Nanobody design against a Lachnospiraceae leucine-rich repeat protein

The target was a leucine-rich repeat domain-containing protein from Lachnospiraceae, possibly a single domain of it.

Target sequence: MSDQLNEIGDRAFFGCGSLDLLIIPDSVTKIGQDAFTGTNKQFIIQCSFGSYAEEYARKNKIKYQLV

Starting nanobody, numbered sequentially along the chain: QVQLQESGGGLVQAGGSLRLSCATSTHSLRRYTFAWFRQAPGKEREFVAVLRLGGGSADYANSVKNRFTISRDNAKNTVYLQMNSLKPEDTAVYYCAASEVYSEDYSTSEYTNWGQGTQVTVSS

Predicted structure:
């Protein structure tokens, strides 16, 4: 993510099978539909404890790691 | 690498309770997810319980839900499994496992660090 807005848009990383890792900052409070659909099984979100991204990753069964 | 050592296993009558301990070599328990798995004779290791990253929530296998509780003590760098209302089918070697990466896929391949196991035997 560059220093973008407070959200990740619909299908932003749809089908990105080569994406291994993404740091999602605390400022992100919305992630759109199918944003990570089709990413590889080893894809990991890095995020802060208690962040929106952590809860999003958990609820959507995406691997995550606290940074 | 975080090192894990289980203790607290033993022989107990059905309906009884045991608390397993998993001593860890880390002072930063919150950076790890911890899980308990168990392996009965002739079976593969199966998921029992997980404490998610940060220690804010837990999940359980259906067979142990409402009977077992996973928890941690940050001051003692230790993870626990409280086992109540034990049944003979709970007899197994219980393993503590850890990873810095959390996944709702509770397969053994998601865990990078394992203890040696502690035997729990539940008699009728």
């Amino acid at each position: 993510m560059s220093d973008q807005l407070n959200e990740i848009g619909d299908r932003a990383f749809f089908g990105c099978g080569s994406l291994d890792l993404l740091i999602i900052p605390d400022s992100v409070t919305k992630i759109g539909q199918d944003a990570f659909t089709g990413t590889n099984k080893q894809f990991i979100i890095q995020c802060s404890f208690g962040s929106y991204a952590e809860e999003y990753a958990r609820k959507n069964k995406i691997k995550y790691q606290l940074v | 690498q975080v090192q894990l050592q289980e203790s607290g296993g033993g022989l107990v009558q059905a309906g009884g309770s045991l608390r397993l301990s998993c001593a860890t070599s880390t002072h930063s328990l919150r950076r790890y997810t911890f899980a308990w798995f168990r392996q009965a004779p002739g079976k593969e290791r199966e998921f029992v319980a997980v404490l998610r990253l940060g220690g804010g929530s837990a999940d359980y296998a259906n067979s142990v839900k409402n009977r077992f509780t996973i928890s941690r003590d940050n001051a003692k760098n230790t993870v626990y499994l409280q086992m109540n209302s034990l049944k003979p089918e709970d007899t197994a070697v219980y393993y503590c496992a850890a990873s810095e990466v959390y996944s709702e896929d509770y397969s053994t391949s998601e865990y990078t660090n394992w203890g040696q196991g502690t035997q729990v035997t539940v008699s009728s």

All structures and binding outcomes here were predicted by computer, and none was measured.

The first candidate put leucine in place of Tyr32, in the nanobody's CDR1, and was expected to bind about as well as the starting design. Neither side chain kept up a contact with the target, so the interface apparently had little use for the aromatic ring. The starting sequence remained the working design.

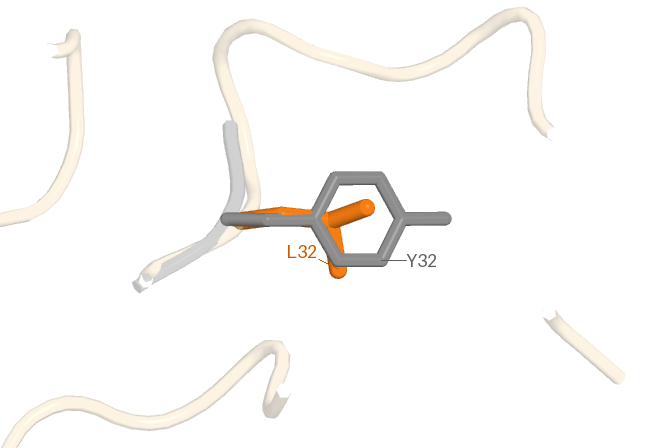
Leucine in place of Tyr32, with no target residue near enough to draw; close-ups show old side chains in gray, new ones in orange and target residues in blue. Throughout, dashed lines are the polar contacts of just the one model drawn; the description keeps to bonds found in a majority of the models.

Lysine in place of Arg52 in CDR2, together with arginine in place of Glu100 in CDR3, also left predicted binding essentially unchanged. Like the arginine before it, Lys52 held a positive charge against the target's positive Arg58. Position 100 only grazed the target's Tyr64 and Gln65, with arginine also brushing Leu66. Neither mutation was kept.

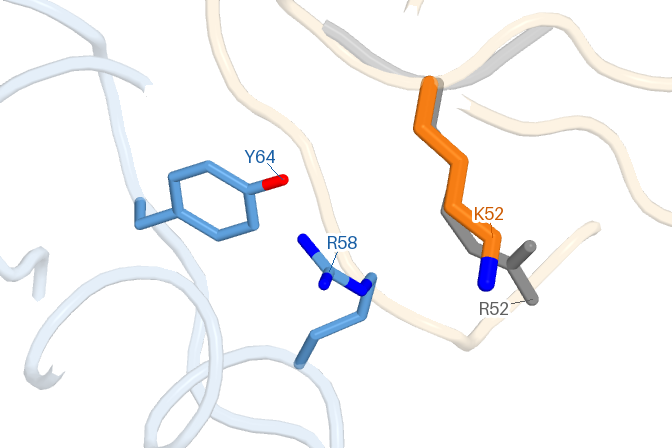
Lysine in place of Arg52, with target Arg58 and Tyr64.

With valine in place of both Leu53 in CDR2 and Tyr102 in CDR3, the nanobody was expected to be a far weaker binder. Leu53 had rested on the target strand running from Tyr64 to Leu66, while Tyr102 had lain against Tyr64 and formed a backbone-to-backbone hydrogen bond with it. The candidate could not be placed reliably on the target and was dropped. Valine may have been too short at either site, or at both.

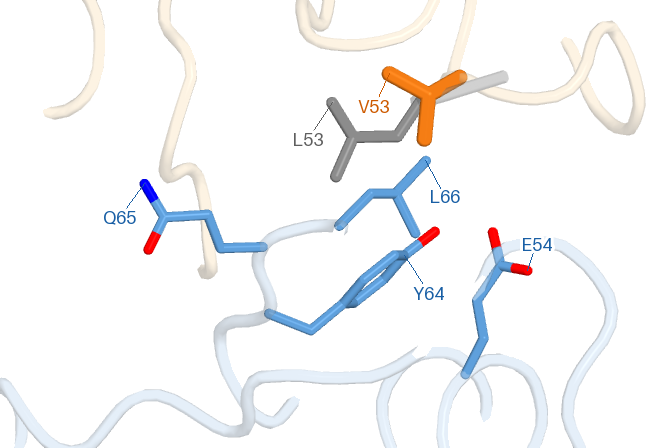
Valine in place of Leu53, laid onto the earlier design's pose, with target Glu54, Tyr64, Gln65 and Leu66.

Leucine in place of Tyr32 returned alongside aspartate in place of Gly55 in CDR2, and this pair was expected to make a stronger binder. Gly55 had made no lasting contact, but aspartate settled against the target's helical Arg58 and formed a salt bridge. The nanobody's Arg52 no longer crowded that like charge, Tyr102 gained contact with it, and Glu104 formed a salt bridge with target Lys61, although Val101 left target Ile44. Leu32 had been neutral alone and still sat clear of the target, so the aspartate probably supplied the gain. Both mutations entered the working design.

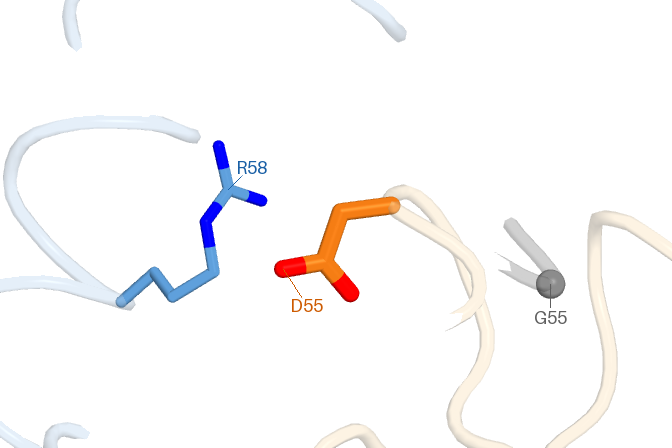
Aspartate in place of Gly55, with target Arg58 and the old binder laid onto the new pose.

A weaker binder was expected from alanine in place of Gly54 in CDR2. Glycine had lightly skirted the target's Phe49, Glu54, Tyr64 and Leu66. Alanine pressed on Phe49, and other contacts appeared nearby, but the nanobody's Leu53 came off Tyr64 and Leu66 and its Asp55 no longer lay closely against Arg58. Even a methyl group seemed enough to unseat the loop, and glycine stayed.

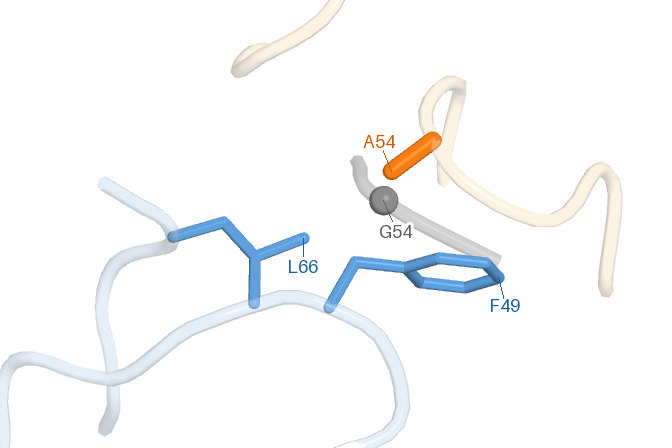
Alanine in place of Gly54, with target Phe49 and Leu66 and the old binder laid onto the new pose.

Two CDR3 mutations, leucine in place of Glu100 and tryptophan in place of Tyr102, gave what was expected to be a stronger binder. Leu100 stayed at the fringe of target Tyr64 and Gln65. Trp102 preserved the backbone hydrogen bond and the contacts with target Arg58 and Tyr64, and also reached Lys61. A broad indole ring suits the long side chains of arginine and lysine, which offers a plausible explanation, though neither mutation was tested alone. Both were carried forward.

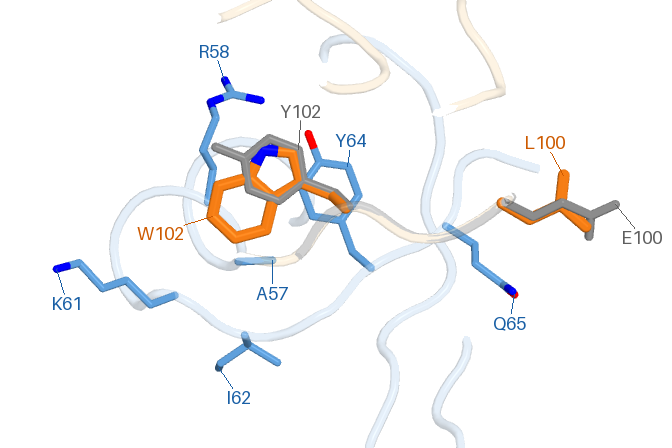
Tryptophan in place of Tyr102 and leucine in place of Glu100, with target Ala57, Arg58, Lys61, Ile62, Tyr64 and Gln65.

Tyrosine in place of Trp102, combined with glutamate in place of its CDR3 neighbour Ser103, was expected to yield a much weaker binder. The smaller ring gave up target Lys61. Glu103 lay against target Lys63, as serine had, but formed no salt bridge despite the opposite charges. Lost ring surface and a poorly accommodated carboxylate could each have contributed, and the candidate was set aside.

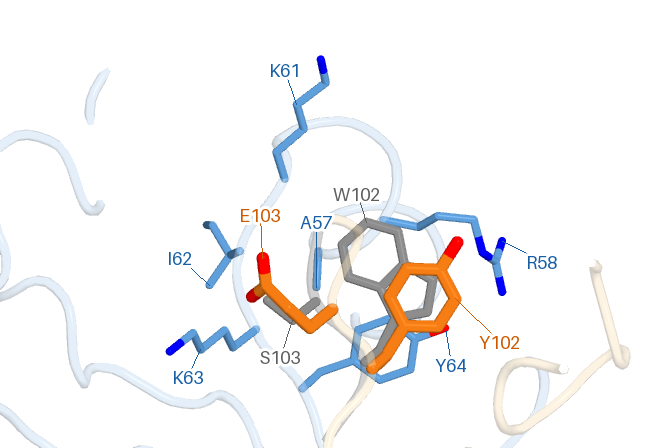
Tyrosine in place of Trp102 and glutamate in place of Ser103, with target Ala57, Arg58, Lys61, Ile62, Lys63 and Tyr64.

The next candidate carried histidine in place of Gly54 and asparagine in place of Ser103, and it was expected to be a far weaker binder. No dependable bound arrangement emerged. Glycine had fitted close to target Phe49, Glu54 and Leu66, and serine against Lys63. Crowding by histidine would agree with the alanine result, but asparagine may have shared the blame. Neither was retained.

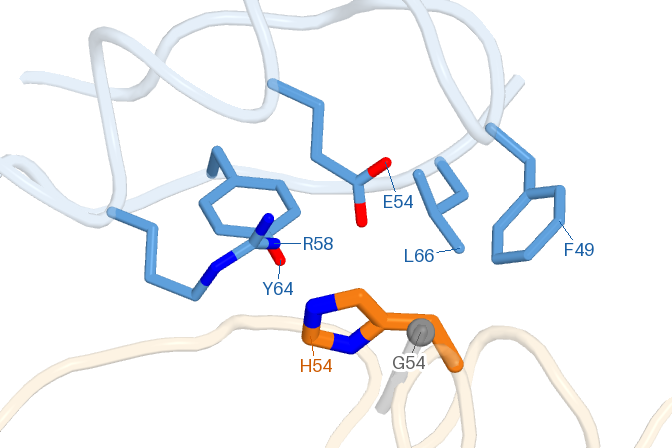
Histidine in place of Gly54, laid onto the earlier design's pose, with target Phe49, Glu54, Arg58, Tyr64 and Leu66.

Phenylalanine in place of Arg30, in CDR1, made little difference to expected binding. Arginine had leaned on the target's Phe49, whereas phenylalanine leaned on Leu66. One hydrophobic partner was apparently worth about as much as the other, and the working design kept arginine.

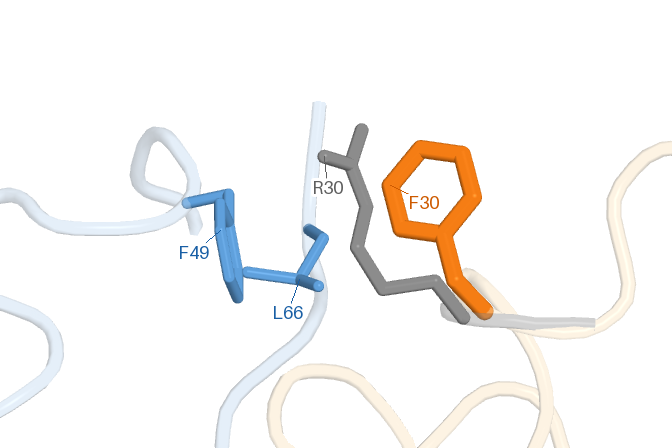
Phenylalanine in place of Arg30, with target Phe49 and Leu66.

With threonine in place of the nanobody's Ala58, in CDR2, the candidate was expected to be a stronger binder. Neither residue had a sustained contact with the target, so the contacts did not explain the gain. An effect on the loop's shape was possible but not shown. Thr58 joined the working design.

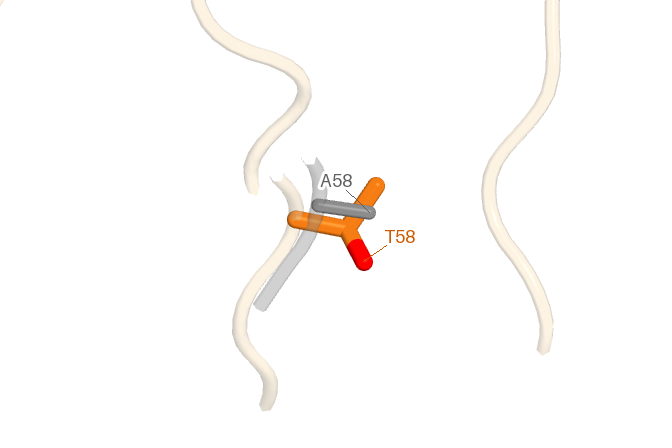
Threonine in place of the nanobody's Ala58, with no target residue near enough to draw.

Threonine in place of Tyr106, in CDR3, was likewise expected to give a stronger binder. This position also stood clear of the target before and after, and the only contact change was the loss of the salt bridge between Glu104 and target Lys61. The cause of the improvement was unclear, but that bridge appeared dispensable. The mutation was adopted.

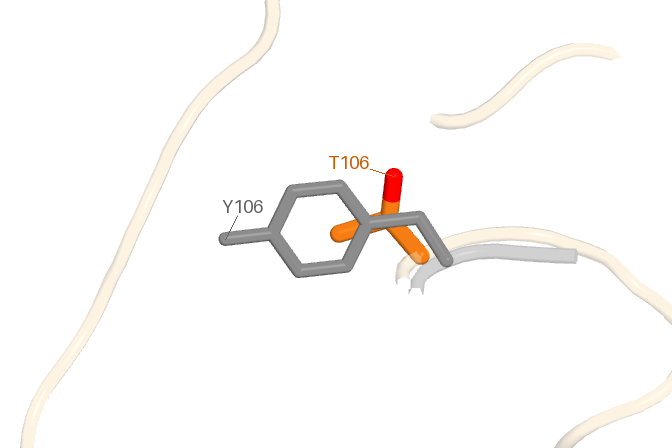
Threonine in place of Tyr106, with no target residue near enough to draw.

A much weaker binder was expected when glutamine in place of Trp102 was paired with tyrosine in place of Glu110, also in CDR3. Glutamine held on to target Tyr64, including the backbone hydrogen bond, but lost Arg58 and Lys61. Tyr110 offered nothing to replace glutamate's salt bridge with target Lys63. In addition, the nanobody's Asp55 parted from Arg58 and its Glu104 from Lys61. The backbone bond seemed unable to compensate for losing so much of the target's basic surface, and both mutations were discarded.

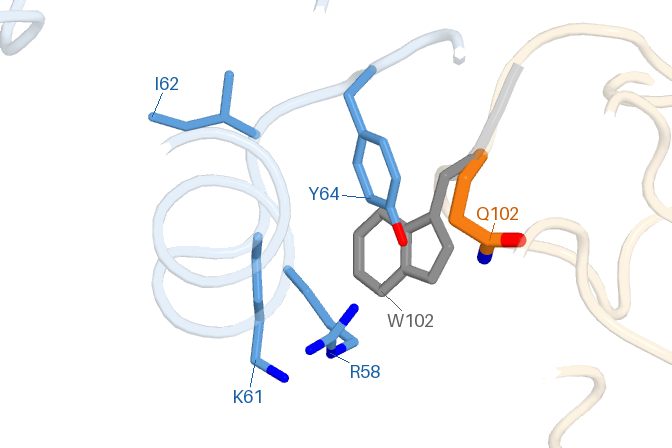
Glutamine in place of Trp102, with target Arg58, Lys61, Ile62 and Tyr64.

Histidine in place of Val101, in CDR3, was expected on its own to make a far weaker binder. Valine had nestled against target Lys63 and Gln65, while histidine kept only Lys63. The larger, more polar ring probably fitted poorly right beside the backbone pairing at position 102. Valine remained.

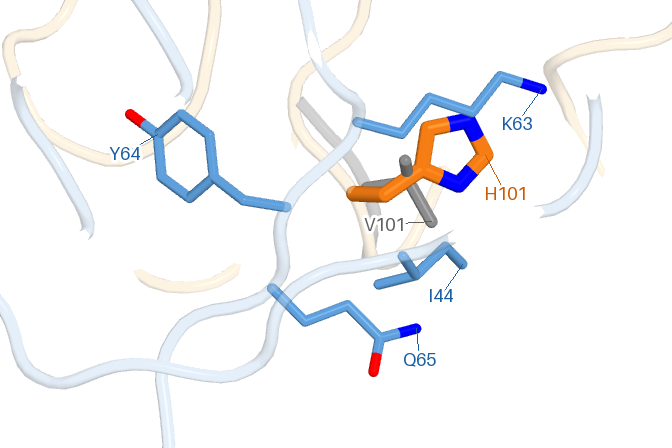
Histidine in place of Val101, with target Ile44, Lys63, Tyr64 and Gln65.

The candidate with asparagine in place of Arg31, in CDR1, was expected to be a weaker binder. Arg31 had hydrogen-bonded to the backbone of target Leu66 in the starting design but by now only brushed that residue, and asparagine lost even this. The larger changes lay elsewhere: Leu32 took over target Tyr64 and Leu66 from Leu53, and Asp55 lost its salt bridge to Arg58. Arginine may therefore have helped position the loops, and it was retained.

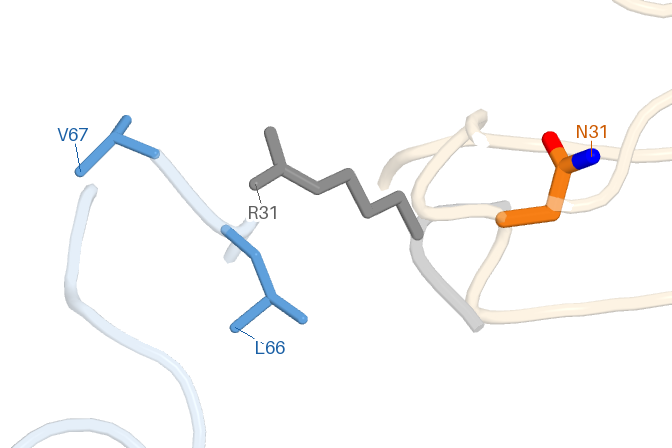
Asparagine in place of Arg31, with target Leu66 and Val67.

Expected binding hardly moved with threonine in place of Ser28, in CDR1. Neither residue engaged the target, so the extra methyl group presumably had nothing to act on. The working design stayed as it was.

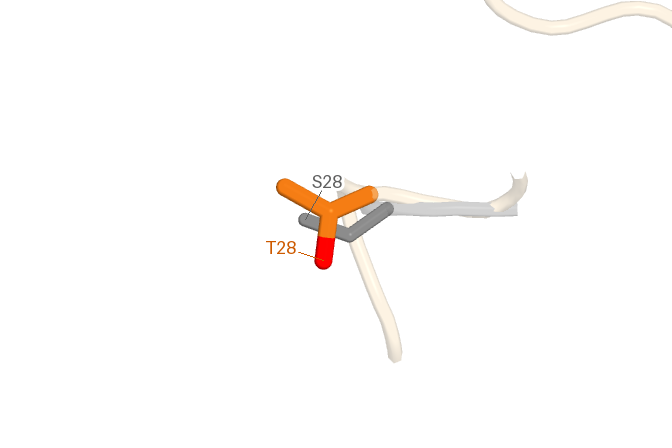
Threonine in place of Ser28, with no target residue near enough to draw.

Tyrosine in place of Arg31 and lysine in place of Gly54 together produced an expected far weaker binder. Tyr31 lost arginine's light touch on target Leu66. Lys54 looked productive locally, forming a salt bridge with the target's Glu54 and lying against Phe49 and Arg58. However, Leu32 again displaced Leu53 from target Tyr64 and Leu66, and the Asp55 salt bridge broke. Either mutation could have caused that shift, which the new charge pair apparently did not repay. Neither was kept.

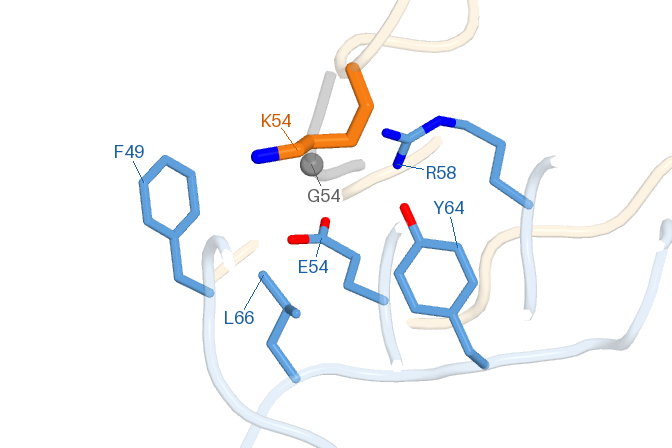
Lysine in place of the nanobody's Gly54, with target Phe49, Glu54, Arg58, Tyr64 and Leu66.

With tryptophan in place of Leu53, the nanobody was expected to be a far weaker binder, and its position on the target became uncertain. Leucine had fitted against target Tyr64 and Leu66. Tryptophan is hydrophobic too, so its bulk and shape were the likelier problem. Leucine stayed.

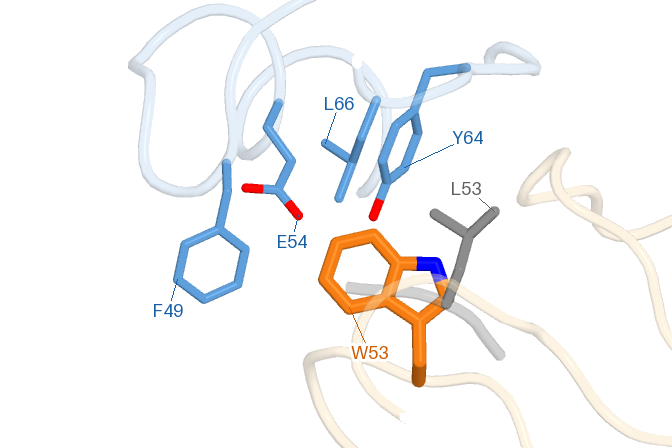
Tryptophan in place of Leu53, with target Phe49, Glu54, Tyr64 and Leu66.

Methionine in place of Phe34 in CDR1, together with alanine in place of Gly54, was expected to give a weaker binder. Position 34 stayed away from the target. Alanine this time met target Tyr64, and Arg31 regained its hydrogen bond to the Leu66 backbone, but Leu53 lost Tyr64 and Leu66 and Trp102 lost Lys61. The displacement of Leu53 echoed the earlier candidate with alanine alone, making alanine the likely cause. The pair was not adopted.

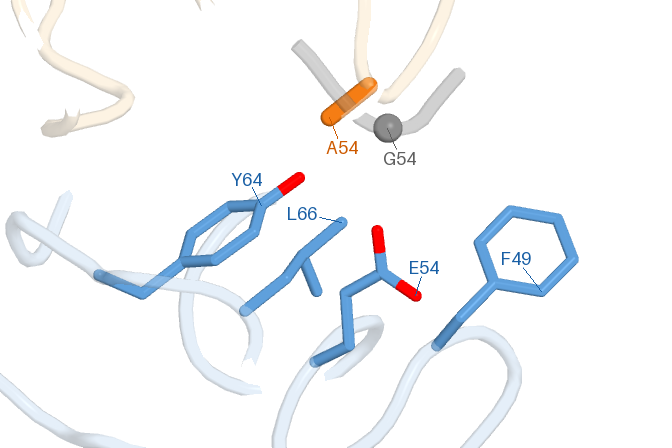
Alanine in place of Gly54, with target Phe49, Glu54, Tyr64 and Leu66.

The best design overall carried Leu32, Asp55, Thr58, Leu100, Trp102 and Thr106. It was expected to be a far stronger binder than the starting nanobody, and its interface was modelled with confidence.

Final sequence: QVQLQESGGGLVQAGGSLRLSCATSTHSLRRLTFAWFRQAPGKEREFVAVLRLGDGSTDYANSVKNRFTISRDNAKNTVYLQMNSLKPEDTAVYYCAASLVWSEDTSTSEYTNWGQGTQVTVSS

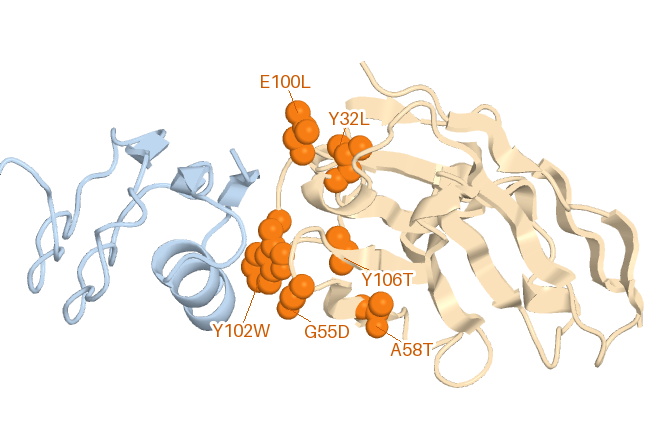
The whole final complex, with the target in pale blue, the nanobody in pale orange and side chains that differ from the start as orange spheres.

The predictions favored a binder that gripped the target's Tyr64 to Leu66 strand while complementing the basic residues Arg58, Lys61 and Lys63. In CDR3, that meant a large aromatic at 102 spanning Arg58, Lys61 and Tyr64, with its backbone bonded to Tyr64. A compact valine at 101 and serine at 103 flanked it, and Glu110 paired with Lys63, although the preferences at 102, 103 and 110 rested on combined mutations. In CDR2, the favored pattern was a medium-sized hydrophobic leucine at 53 against Tyr64 and Leu66, glycine at 54, and aspartate at 55 to meet Arg58. Arginine was preferred at 31, and threonine at the nanobody's positions 58 and 106 helped for reasons the contacts did not reveal.

The predictions argued against any of the side chains tried at 54, extra bulk at 53 or 101, and a smaller residue at 102. Above all, they disfavored new contacts that came at the cost of Leu53's seat on the strand or Asp55's hold on Arg58.